# Antibody Fv design against a DUF4398 domain-containing protein

Target, a DUF4398 domain-containing protein from Acidobacteriota bacterium: MRTPQTANDEQAERQIRSLIGRAQGTLQNVDYRALSAAARQQYDTARRFITQAENALKIRNYVFARNLADKADTLARQLGK

Starting Fv: VH: QVQLVQSGAEVKKTGSSVKVSCKASGYTGTGYRIHWVRQAPGQALEWMGHFRWENGKAKYNDKFKGRVTLTVDRSMSTAYMELSSLRSEDTAMYYCKTRKRTKEYWGQGTMVTVSS VL: DIVMTQSPDSLAVSLGERATINCKSSQSDDDAIWLGFFITWYQQKPGQPPKLLIYWLYYLYSGVPDRFSGSGSGTDFTLTISSLQAEDVAVYYCQNYLFGLITFGQGTKVEIK

In silico complex, binder last:
């Protein structure tokens, strides 16, 4: 059914999608119109990281996808303060 | 898991007020919102507002011009929606809903009938 | 304020055929990049509360069959049912959550032809 490599990949993808989901949920609660210009740039950057992380998942680049998802979550968290 | 149980149906006269309750079980109140949505018979869904469980702040749809008040009783894990100055067009099914992470939960609905 | 307009108002599709429901936001183009990010689709059958199908534009909610998909960009969004089943007869709503406000479309009734 699964090889150790396939099971590791599935676990990696679940962890990365959890980060993406947390970042997206945080951004959903941010009022973009109320943000300063600098904060809007941070918001836009977080969104680009999410898109890039999803694209990296499609090509099974889990190291890159995790890095992007983590950056997105970090930026989103700063905006949700 | 989260369950939302709403109070029973109400029949009201125009000009009066109604207060619908929504009791949440399994809800921790950490950064989640309780939304109130209504639906007149045969019509579309309409968002009324939300209440942030964590900090007690509400946001309202301006359509209701301050007629809606959203509150919570944390000790009873219960959210309330009060609609004042009732009109016949306020006859609708009223729902509470919330999302915990990626899971979404709806109350069963409370029918409010407003007649003269 | 933001208006979400669905088309068509009703749709009749043969069993096994594709159903396509469109949803358009009135939001200005300056904010359009992020409008679709939080688009949500609901299914509602008579006497029931709405059921979540798609959230965050194209994420399939748990337990929803994969014949449902969401797509779109800018101010134009689509719910697609790739092969209509009898149990898919319902009213479908798009919903946007933007600037702290929720706005629903007027609904699209899907029937079997």
């Amino acid at each position: 059914m699964r090889t150790p490599q396939t099971a590791n990949d599935e676990q990696a993808e679940r962890q990365i999608r959890s980060l993406i989901g947390r970042a997206q949920g945080t951004l959903q609660n941010v009022d973009y119109r109320a943000l300063s210009a600098a904060a809007r740039q941070q918001y836009d950057t977080a969104r680009r990281f999410i898109t890039q992380a999803e694209n990296a998942l499609k090509i099974r680049n889990y190291v890159f996808a995790r890095n992007l998802a983590d950056k997105a979550d970090t930026l989103a968290r700063q905006l949700g303060k | 898991q989260v369950q939302l149980v709403q109070s029973g149906a109400e029949v009201k006269k125009t000009g009066s007020s109604v207060k619908v309750s929504c009791k949440a079980s399994g809800y921790t109140g950490t950064g989640y919102r309780i939304h109130w949505v209504r639906q007149a018979p045969g019509q579309a869904l309409e968002w009324m507002g939300h209440f942030r469980w964590e900090n007690g702040k509400a946001k309202y749809n301006d359509k209701f011009k301050g007629r809606v008040t959203l509150t919570v009783d944390r000790s009873m894990s219960t959210a309330y929606m009060e609609l004042s100055s009732l009109r016949s067009e306020d006859t609708a099914m009223y729902y509470c809903k919330t999302r915990k992470r990626t899971k979404e939960y709806w109350g069963q609905g409370t029918m409010v009938t407003v007649s003269s | 304020d933001i208006v979400m307009t669905q088309s068509p108002d009703s749709l009749a599709v043969s069993l096994g055929e594709r159903a396509t429901i469109n949803c358009k936001s009135s939001q200005s183009d300056d904010d359009a990049i992020w409008l679709g990010f939080f688009i949500t689709w609901y299914q509602q059958k008579p006497g029931q509360p709405p059921k979540l199908l798609i959230y965050w534009l194209y994420y399939l909610y748990s337990g929803v069959p994969d014949r449902f998909s969401g797509s779109g960009s800018g101010t134009d969004f689509t719910l697609t049912i790739s092969s209509l089943q009898a149990e898919d007869v319902a009213v479908y709503y798009c919903q946007n959550y933007l600037f702290g406000l929720i706005t629903f479309g007027q609904g699209t009734k899907v029937e079997i032809k």

All structures and all changes in binding were predicted by computation, and none was checked by experiment.

## The heavy-chain loops and CDR-L3

Round 1 changed heavy asparagine 55 to lysine in CDR-H2 (numbering is sequential along each chain). The variant was expected to bind about as well as the starting design. Neither could be placed reliably on the target, so the added positive charge had no identifiable partner, and the starting design remained the parent sequence.

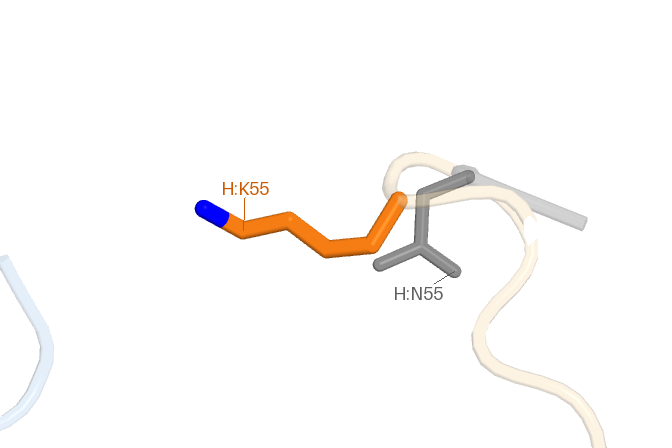
Heavy asparagine 55 to lysine, with the old side chain in gray and the new one in orange; target residues, blue in the close-ups, are too distant to appear here. Dashes in these pictures mark polar contacts in a single prediction; only those that persist from model to model count as bonds in the text.

Round 2 combined heavy arginine 33 to tyrosine, heavy arginine 101 to aspartate, light tyrosine 97 to histidine and light phenylalanine 99 to histidine. The result was expected to be a stronger binder and became the parent sequence. A defined binding mode appeared, with heavy Tyr33 resting against target Asn29 and heavy Asp101 hydrogen bonding to target Ser18. In CDR-L3, light His97 lay against target Gln28 and hydrogen bonded to Asn29, while light His99 met target Asp31 and Arg33. Removing two arginines may have eased repulsion from an arginine-rich surface, and histidine rings can both pack and hydrogen bond, which suits polar neighbors. No replacement could be credited individually.

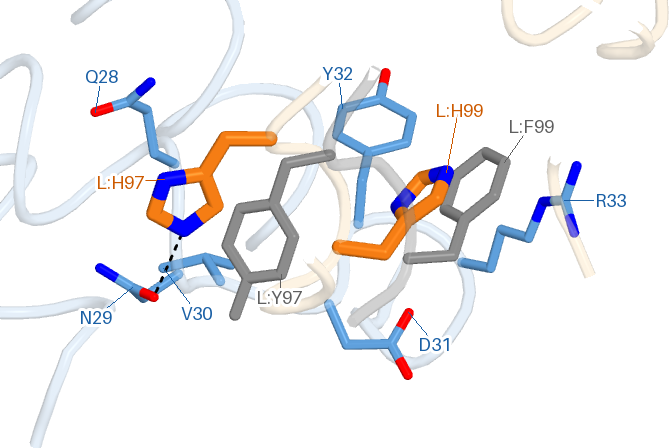
Light tyrosine 97 to histidine and phenylalanine 99 to histidine, beside the target stretch from Gln28 to Arg33.

In round 3, heavy tyrosine 33 to arginine was joined by light tyrosine 59 to phenylalanine, leucine 98 to phenylalanine and glycine 100 to serine. A much weaker binder was expected, and the parent sequence was kept. The model no longer settled on a position for the Fv. In the parent sequence, heavy Tyr33 had leaned on target Asn29, light Tyr59 had hydrogen bonded to target Glu54, and light Leu98 had grazed target Gln28. Light Gly100 had formed a main-chain hydrogen bond with Gln28, a close approach that a side chain might hinder, although the loss could not be assigned to one replacement.

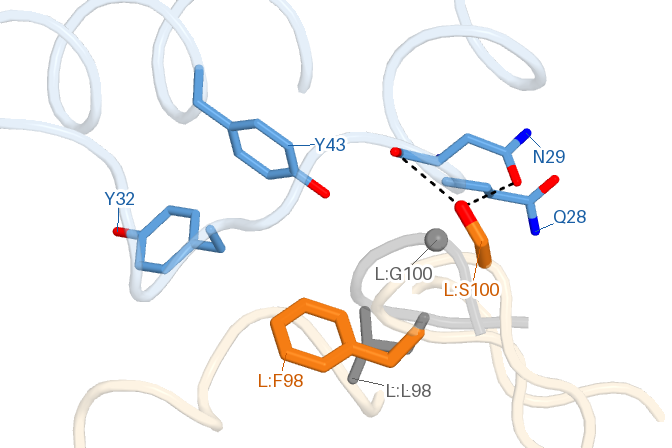
Light glycine 100 to serine and leucine 98 to phenylalanine, with target Gln28, Asn29, Tyr32 and Tyr43.

## CDR-L1 and CDR-L2

Round 4 made a single replacement in CDR-L1, light tryptophan 34 to phenylalanine. Expected binding was essentially unchanged, so the parent sequence stayed. Tryptophan had covered target Tyr32, Asp44 and Arg47, and the smaller ring kept Tyr32 and Arg47. The extra reach to Asp44 apparently added little.

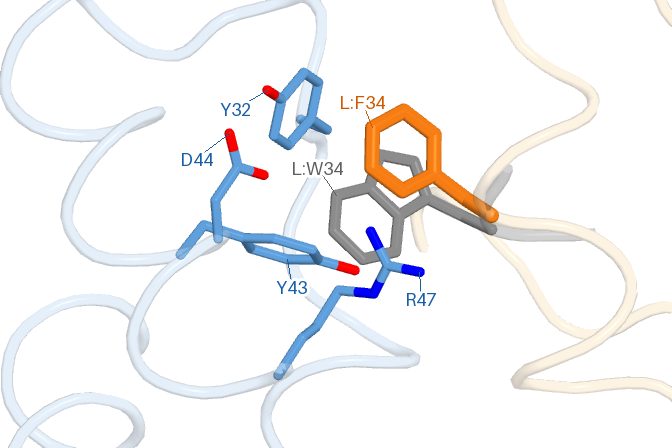
Light tryptophan 34 to phenylalanine, near target Tyr32, Tyr43, Asp44 and Arg47.

Round 5 brought together heavy tyrosine 33 to alanine and light isoleucine 33 to leucine, tyrosine 59 to glutamine and histidine 97 to asparagine. This design was expected to be a weaker binder and was set aside. Its placement became uncertain. The replacements removed both residues that had engaged target Asn29, heavy Tyr33 and light His97, along with the tyrosine bonded to target Glu54. Light Ile33 had only brushed target Arg47, so disruption around Asn29 was a plausible but unproven cause.

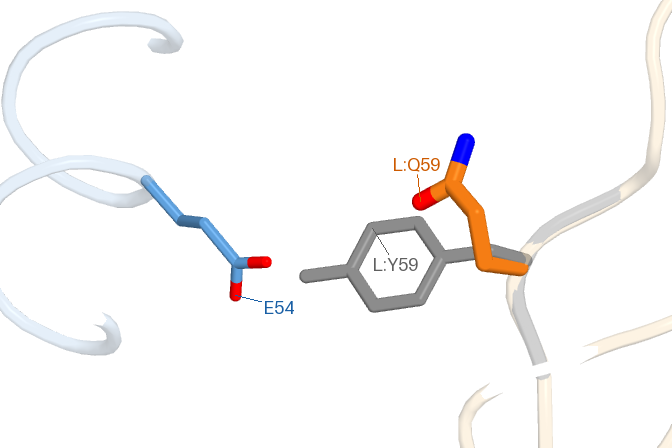
Light tyrosine 59 to glutamine beside target Glu54, with the variant superimposed on the pose of the parent sequence.

Four light-chain replacements made up round 6: serine 28 to threonine, phenylalanine 37 to tryptophan, tyrosine 59 to serine and leucine 98 to alanine. The variant was expected to be neither a stronger nor a weaker binder, and none of them was retained. Light Thr28 lost a faint contact with target Arg33, Trp37 lay against target Arg47 as phenylalanine had, and Ala98 still skimmed target Gln28. Light Ser59 gave up the hydrogen bond to target Glu54, which suggested that this bond was dispensable at this stage, unless another replacement compensated.

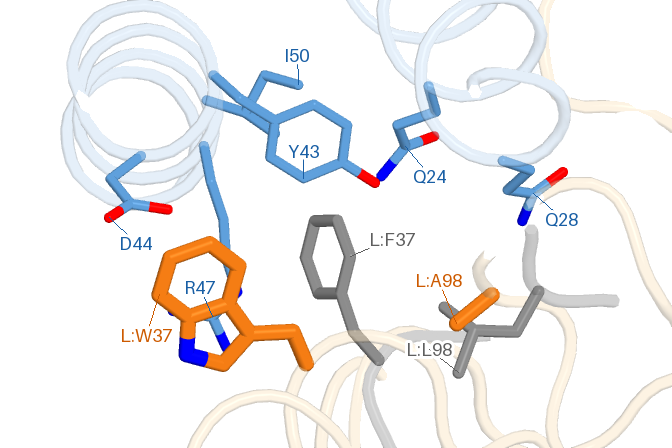
Light phenylalanine 37 to tryptophan and leucine 98 to alanine, among target Gln24, Gln28, Tyr43, Asp44, Arg47 and Ile50.

## CDR-H3, CDR-H1 and the light-chain rim

Round 7 changed heavy arginine 99 to glutamine in CDR-H3. It was expected to give a much stronger binder, and the variant took over as the parent sequence. Direct contacts explained little, since arginine had only grazed target Gln28 and glutamine only grazed Gln24 and Gln28. The gains came elsewhere: heavy Thr102 hydrogen bonded to target Arg17, light Phe38 settled against target Gln24, and light Tyr55 hydrogen bonded to target Glu54. Light Trp34 meanwhile loosened from target Arg47. A shorter, neutral side chain may have let the Fv seat better by removing a bulky charge that had no acidic partner on the target.

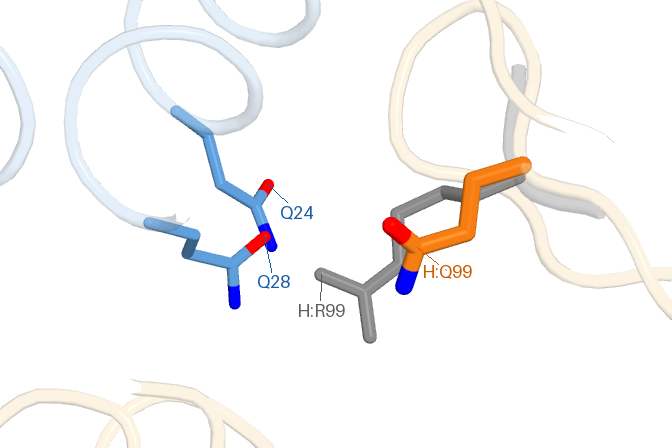
Heavy arginine 99 to glutamine near target Gln24 and Gln28, with the earlier binder superimposed on the new pose.

Round 8 paired heavy tyrosine 33 to leucine with light tryptophan 34 to serine, phenylalanine 37 to tyrosine and glycine 100 to alanine. The expectation was a far weaker binder, and the parent sequence stood. No dependable binding mode remained. Heavy Tyr33 had been lying on target Gly25 and Asn29 and hydrogen bonding to Asn29, a bond that a leucine side chain cannot supply. Light Trp34 and Phe37 had been at target Arg47, the former only marginally, and light Gly100 had bonded to the main chain of target Gln28. As in round 3, heavy Tyr33 and light Gly100 were replaced together, so their roles could not be separated.

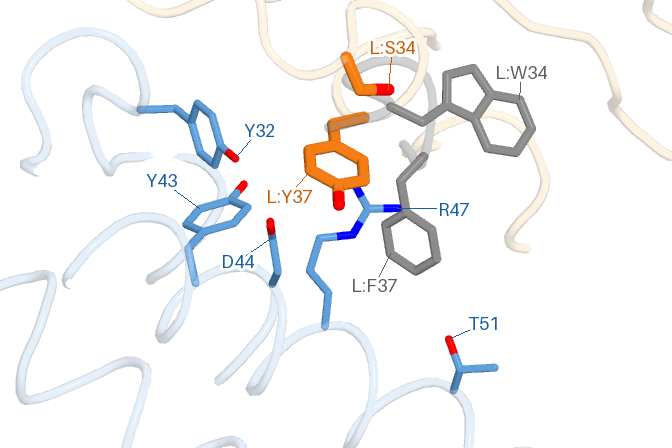
Light phenylalanine 37 to tyrosine and tryptophan 34 to serine, with target Tyr32, Tyr43, Asp44, Arg47 and Thr51.

## The light-chain face around target Gln28

In round 9, the only replacement was light phenylalanine 38 to methionine in CDR-L1. It was expected to make a much weaker binder and was not adopted. The ring had spanned target Gln24, Leu27 and Gln28, whereas methionine kept Gln28 and reached Arg47 instead. Heavy Asp101 gained a hydrogen bond to target Ser18, but its packing against target Arg17 was lost, as was the bond from heavy Thr102 to that arginine. A flexible chain seemed a poor substitute for a flat ring against this helix.

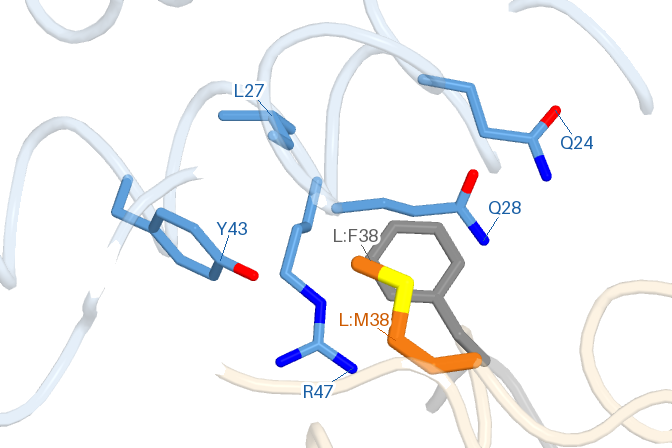
Light phenylalanine 38 to methionine, with target Gln24, Leu27, Gln28, Tyr43 and Arg47.

Round 10 changed light aspartate 29 to glutamate, aspartate 30 to phenylalanine, phenylalanine 38 to leucine and tyrosine 59 to alanine. The combination was expected to be a far weaker binder, leaving the parent sequence in place. Light Glu29 still just reached target Arg33, and light Phe30 found new packing on target Tyr32, Tyr43 and Arg47. However, light Leu38 held only target Gln28, and Ala59 lost the tyrosine's contacts along target Thr51, Glu54, Asn55 and Lys58. The Fv shifted, and heavy Thr102 left target Arg17 and Ile20. The new aromatic contacts evidently did not make up for these losses.

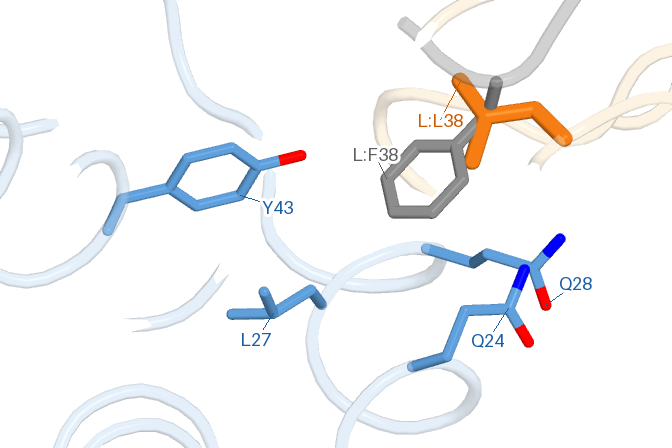
Light phenylalanine 38 to leucine, facing target Gln24, Leu27, Gln28 and Tyr43.

Round 11 tested light histidine 99 to lysine in CDR-L3. The variant was expected to be a comparable binder and was not carried forward. Lysine preserved the main-chain hydrogen bond with target Gln28 and lay against target Asp31, giving up the histidine's packing and hydrogen bond at target Tyr32. Heavy Tyr33 gained a bond to the backbone of target Gly25, and light Phe37 reached target Thr51. The side chain here appeared exchangeable, perhaps because the backbone did much of the work.

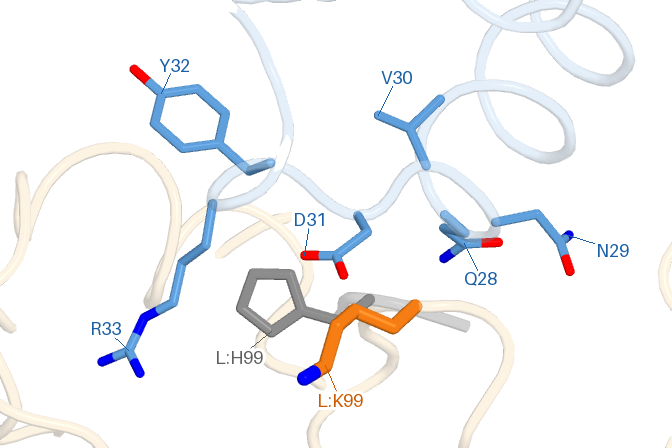
Light histidine 99 to lysine, alongside target residues Gln28 through Arg33.

Round 12 introduced heavy tyrosine 33 to serine with light leucine 35 to glutamate, tyrosine 55 to leucine and tyrosine 59 to serine. A substantially weaker binder was expected, and the parent sequence was retained. None of the new residues held a stable contact. Light Leu35 had made none either, but heavy Tyr33 had engaged target Gly25 and Asn29, light Tyr55 in the framework had bonded to target Glu54, and light Tyr59 had bonded to target Asn55. The Fv moved, and CDR-H3 lost contacts at target Arg17 and Ser18. Light Ser59 had been tolerated in round 6, but that was before the tyrosine's contacts broadened.

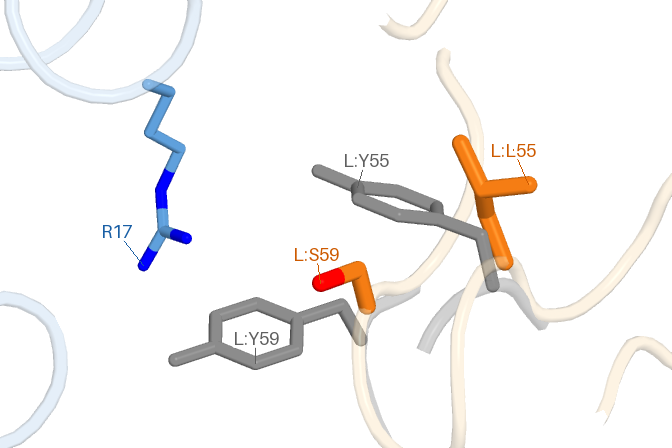
Light tyrosine 59 to serine and tyrosine 55 to leucine, with target Arg17 drawn and the earlier binder superimposed on the new pose.

The replacements in round 13 were light aspartate 29 to tyrosine, leucine 35 to tyrosine, phenylalanine 38 to isoleucine and tyrosine 58 to lysine. This design was expected to be a much weaker binder and was dropped. Light positions 29, 35 and 58 made no lasting contact, and previously only Asp29 had brushed the target, at Arg33. Light Ile38 merely skimmed target Gln28, and the Fv shifted, releasing target Arg17 and Ile20 from CDR-H3. The missing ring at light position 38 was the likeliest cause, given round 9.

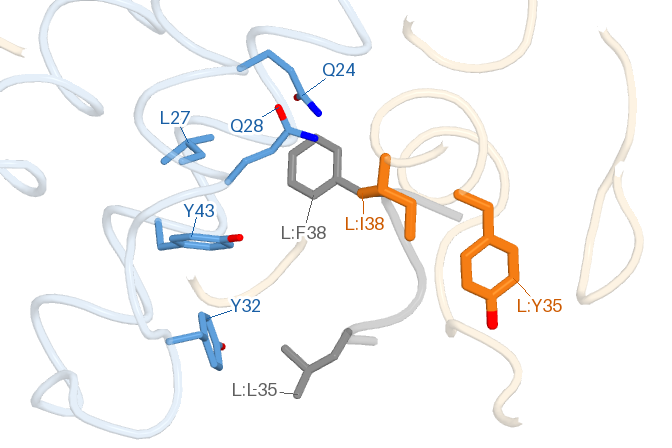
Light phenylalanine 38 to isoleucine and leucine 35 to tyrosine, with target Gln24, Leu27, Gln28, Tyr32 and Tyr43.

Round 14 changed light phenylalanine 38 to tyrosine alone. The expected result was a far weaker binder, so phenylalanine stayed. Tyrosine kept target Gln28 and hydrogen bonded to Tyr43, but lost Gln24 and Leu27. The Fv again shifted, with heavy Arg52 bonding to the backbone of target Gly80 while heavy Thr102 left target Arg17 and Ile20. Aromatic character was therefore not enough. The hydroxyl probably needed room and a polar partner that the original arrangement did not offer.

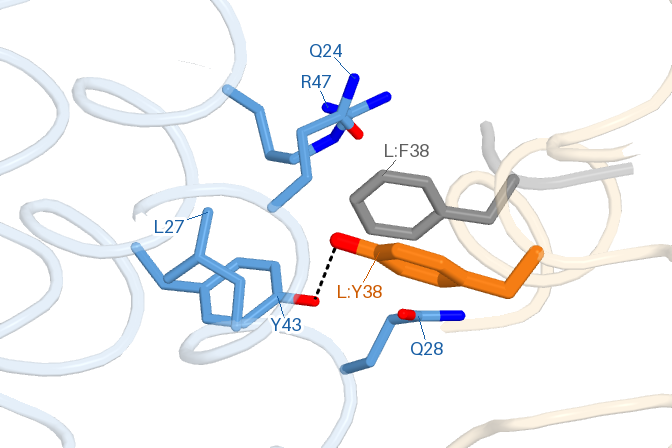
Light phenylalanine 38 to tyrosine, surrounded by target Gln24, Leu27, Gln28, Tyr43 and Arg47.

Round 15 combined heavy aspartate 101 to glutamate with light aspartate 30 to serine, isoleucine 33 to glutamate and phenylalanine 38 to tyrosine. It was expected to be a much weaker binder, and the parent sequence was unchanged. Heavy Glu101 hydrogen bonded to target Ser18 but lacked the aspartate's packing on Arg17 and Ser18. Light position 30 stayed out of contact, and light Glu33 abandoned the patch of target Tyr32, Tyr43, Asp44 and Arg47 that isoleucine had covered. In the shifted complex, light Tyr38 bonded to target Gln24 and Arg47, and heavy Lys59 formed a salt bridge with target Asp31. These polar gains did not appear to offset the lost packing or the broken bonds to target Arg17 and Glu54.

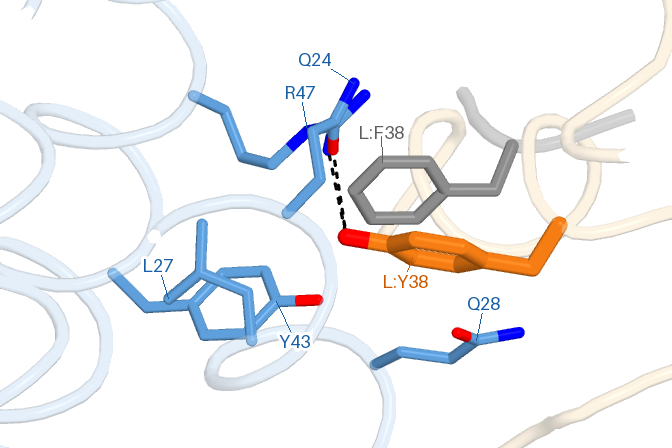
Light phenylalanine 38 to tyrosine in the round 15 variant, with target Gln24, Leu27, Gln28, Tyr43 and Arg47.

## The interface as a whole

The best design was the round 7 variant, which carried heavy Tyr33, Gln99 and Asp101 and light His97 and His99. It was expected to be a much stronger binder than the starting Fv, and its interface was modelled with confidence.

Final Fv: VH: QVQLVQSGAEVKKTGSSVKVSCKASGYTGTGYYIHWVRQAPGQALEWMGHFRWENGKAKYNDKFKGRVTLTVDRSMSTAYMELSSLRSEDTAMYYCKTQKDTKEYWGQGTMVTVSS VL: DIVMTQSPDSLAVSLGERATINCKSSQSDDDAIWLGFFITWYQQKPGQPPKLLIYWLYYLYSGVPDRFSGSGSGTDFTLTISSLQAEDVAVYYCQNHLHGLITFGQGTKVEIK

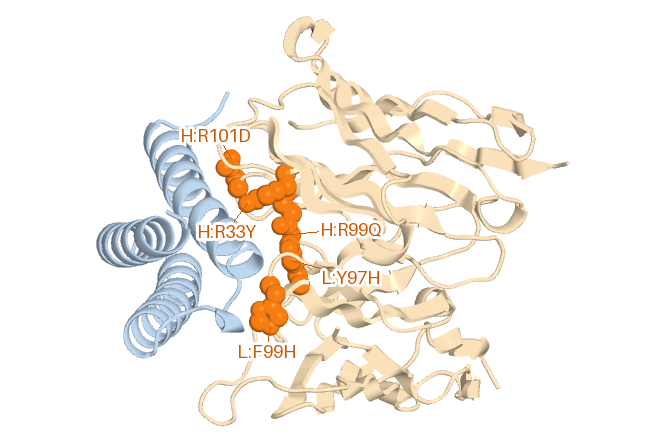
The final complex, with the target in pale blue, the binder in pale orange and side chains that differ from the start as orange spheres.

The predictions favored phenylalanine at light position 38, lying across target Gln24, Leu27 and Gln28, and neutral glutamine over arginine at heavy position 99. Both preferences rested on single replacements. Every alternative tried at light 38 lost the packing on Gln24 and Leu27, along with the distant bond between heavy Thr102 and target Arg17.

Less directly, they favored tyrosine at heavy position 33 for target Gly25 and Asn29, and small polar residues, heavy Asp101 and Thr102, around target Arg17, Ser18 and Ile20. Light His97 and the backbone of light His99 and Gly100 held target Gln28. Hydrophobic light Ile33 and Phe37 covered the area around target Arg47, while aromatic light Tyr55, Trp56 and Tyr59 lined the helix from target Ile50 to Lys58. Light positions 34 and 99 accepted phenylalanine and lysine, respectively.

The predictions argued against restoring arginines to heavy CDR-H1 and CDR-H3, stripping the contacting tyrosines, or trading close packing for new polar bonds that came with a displaced Fv.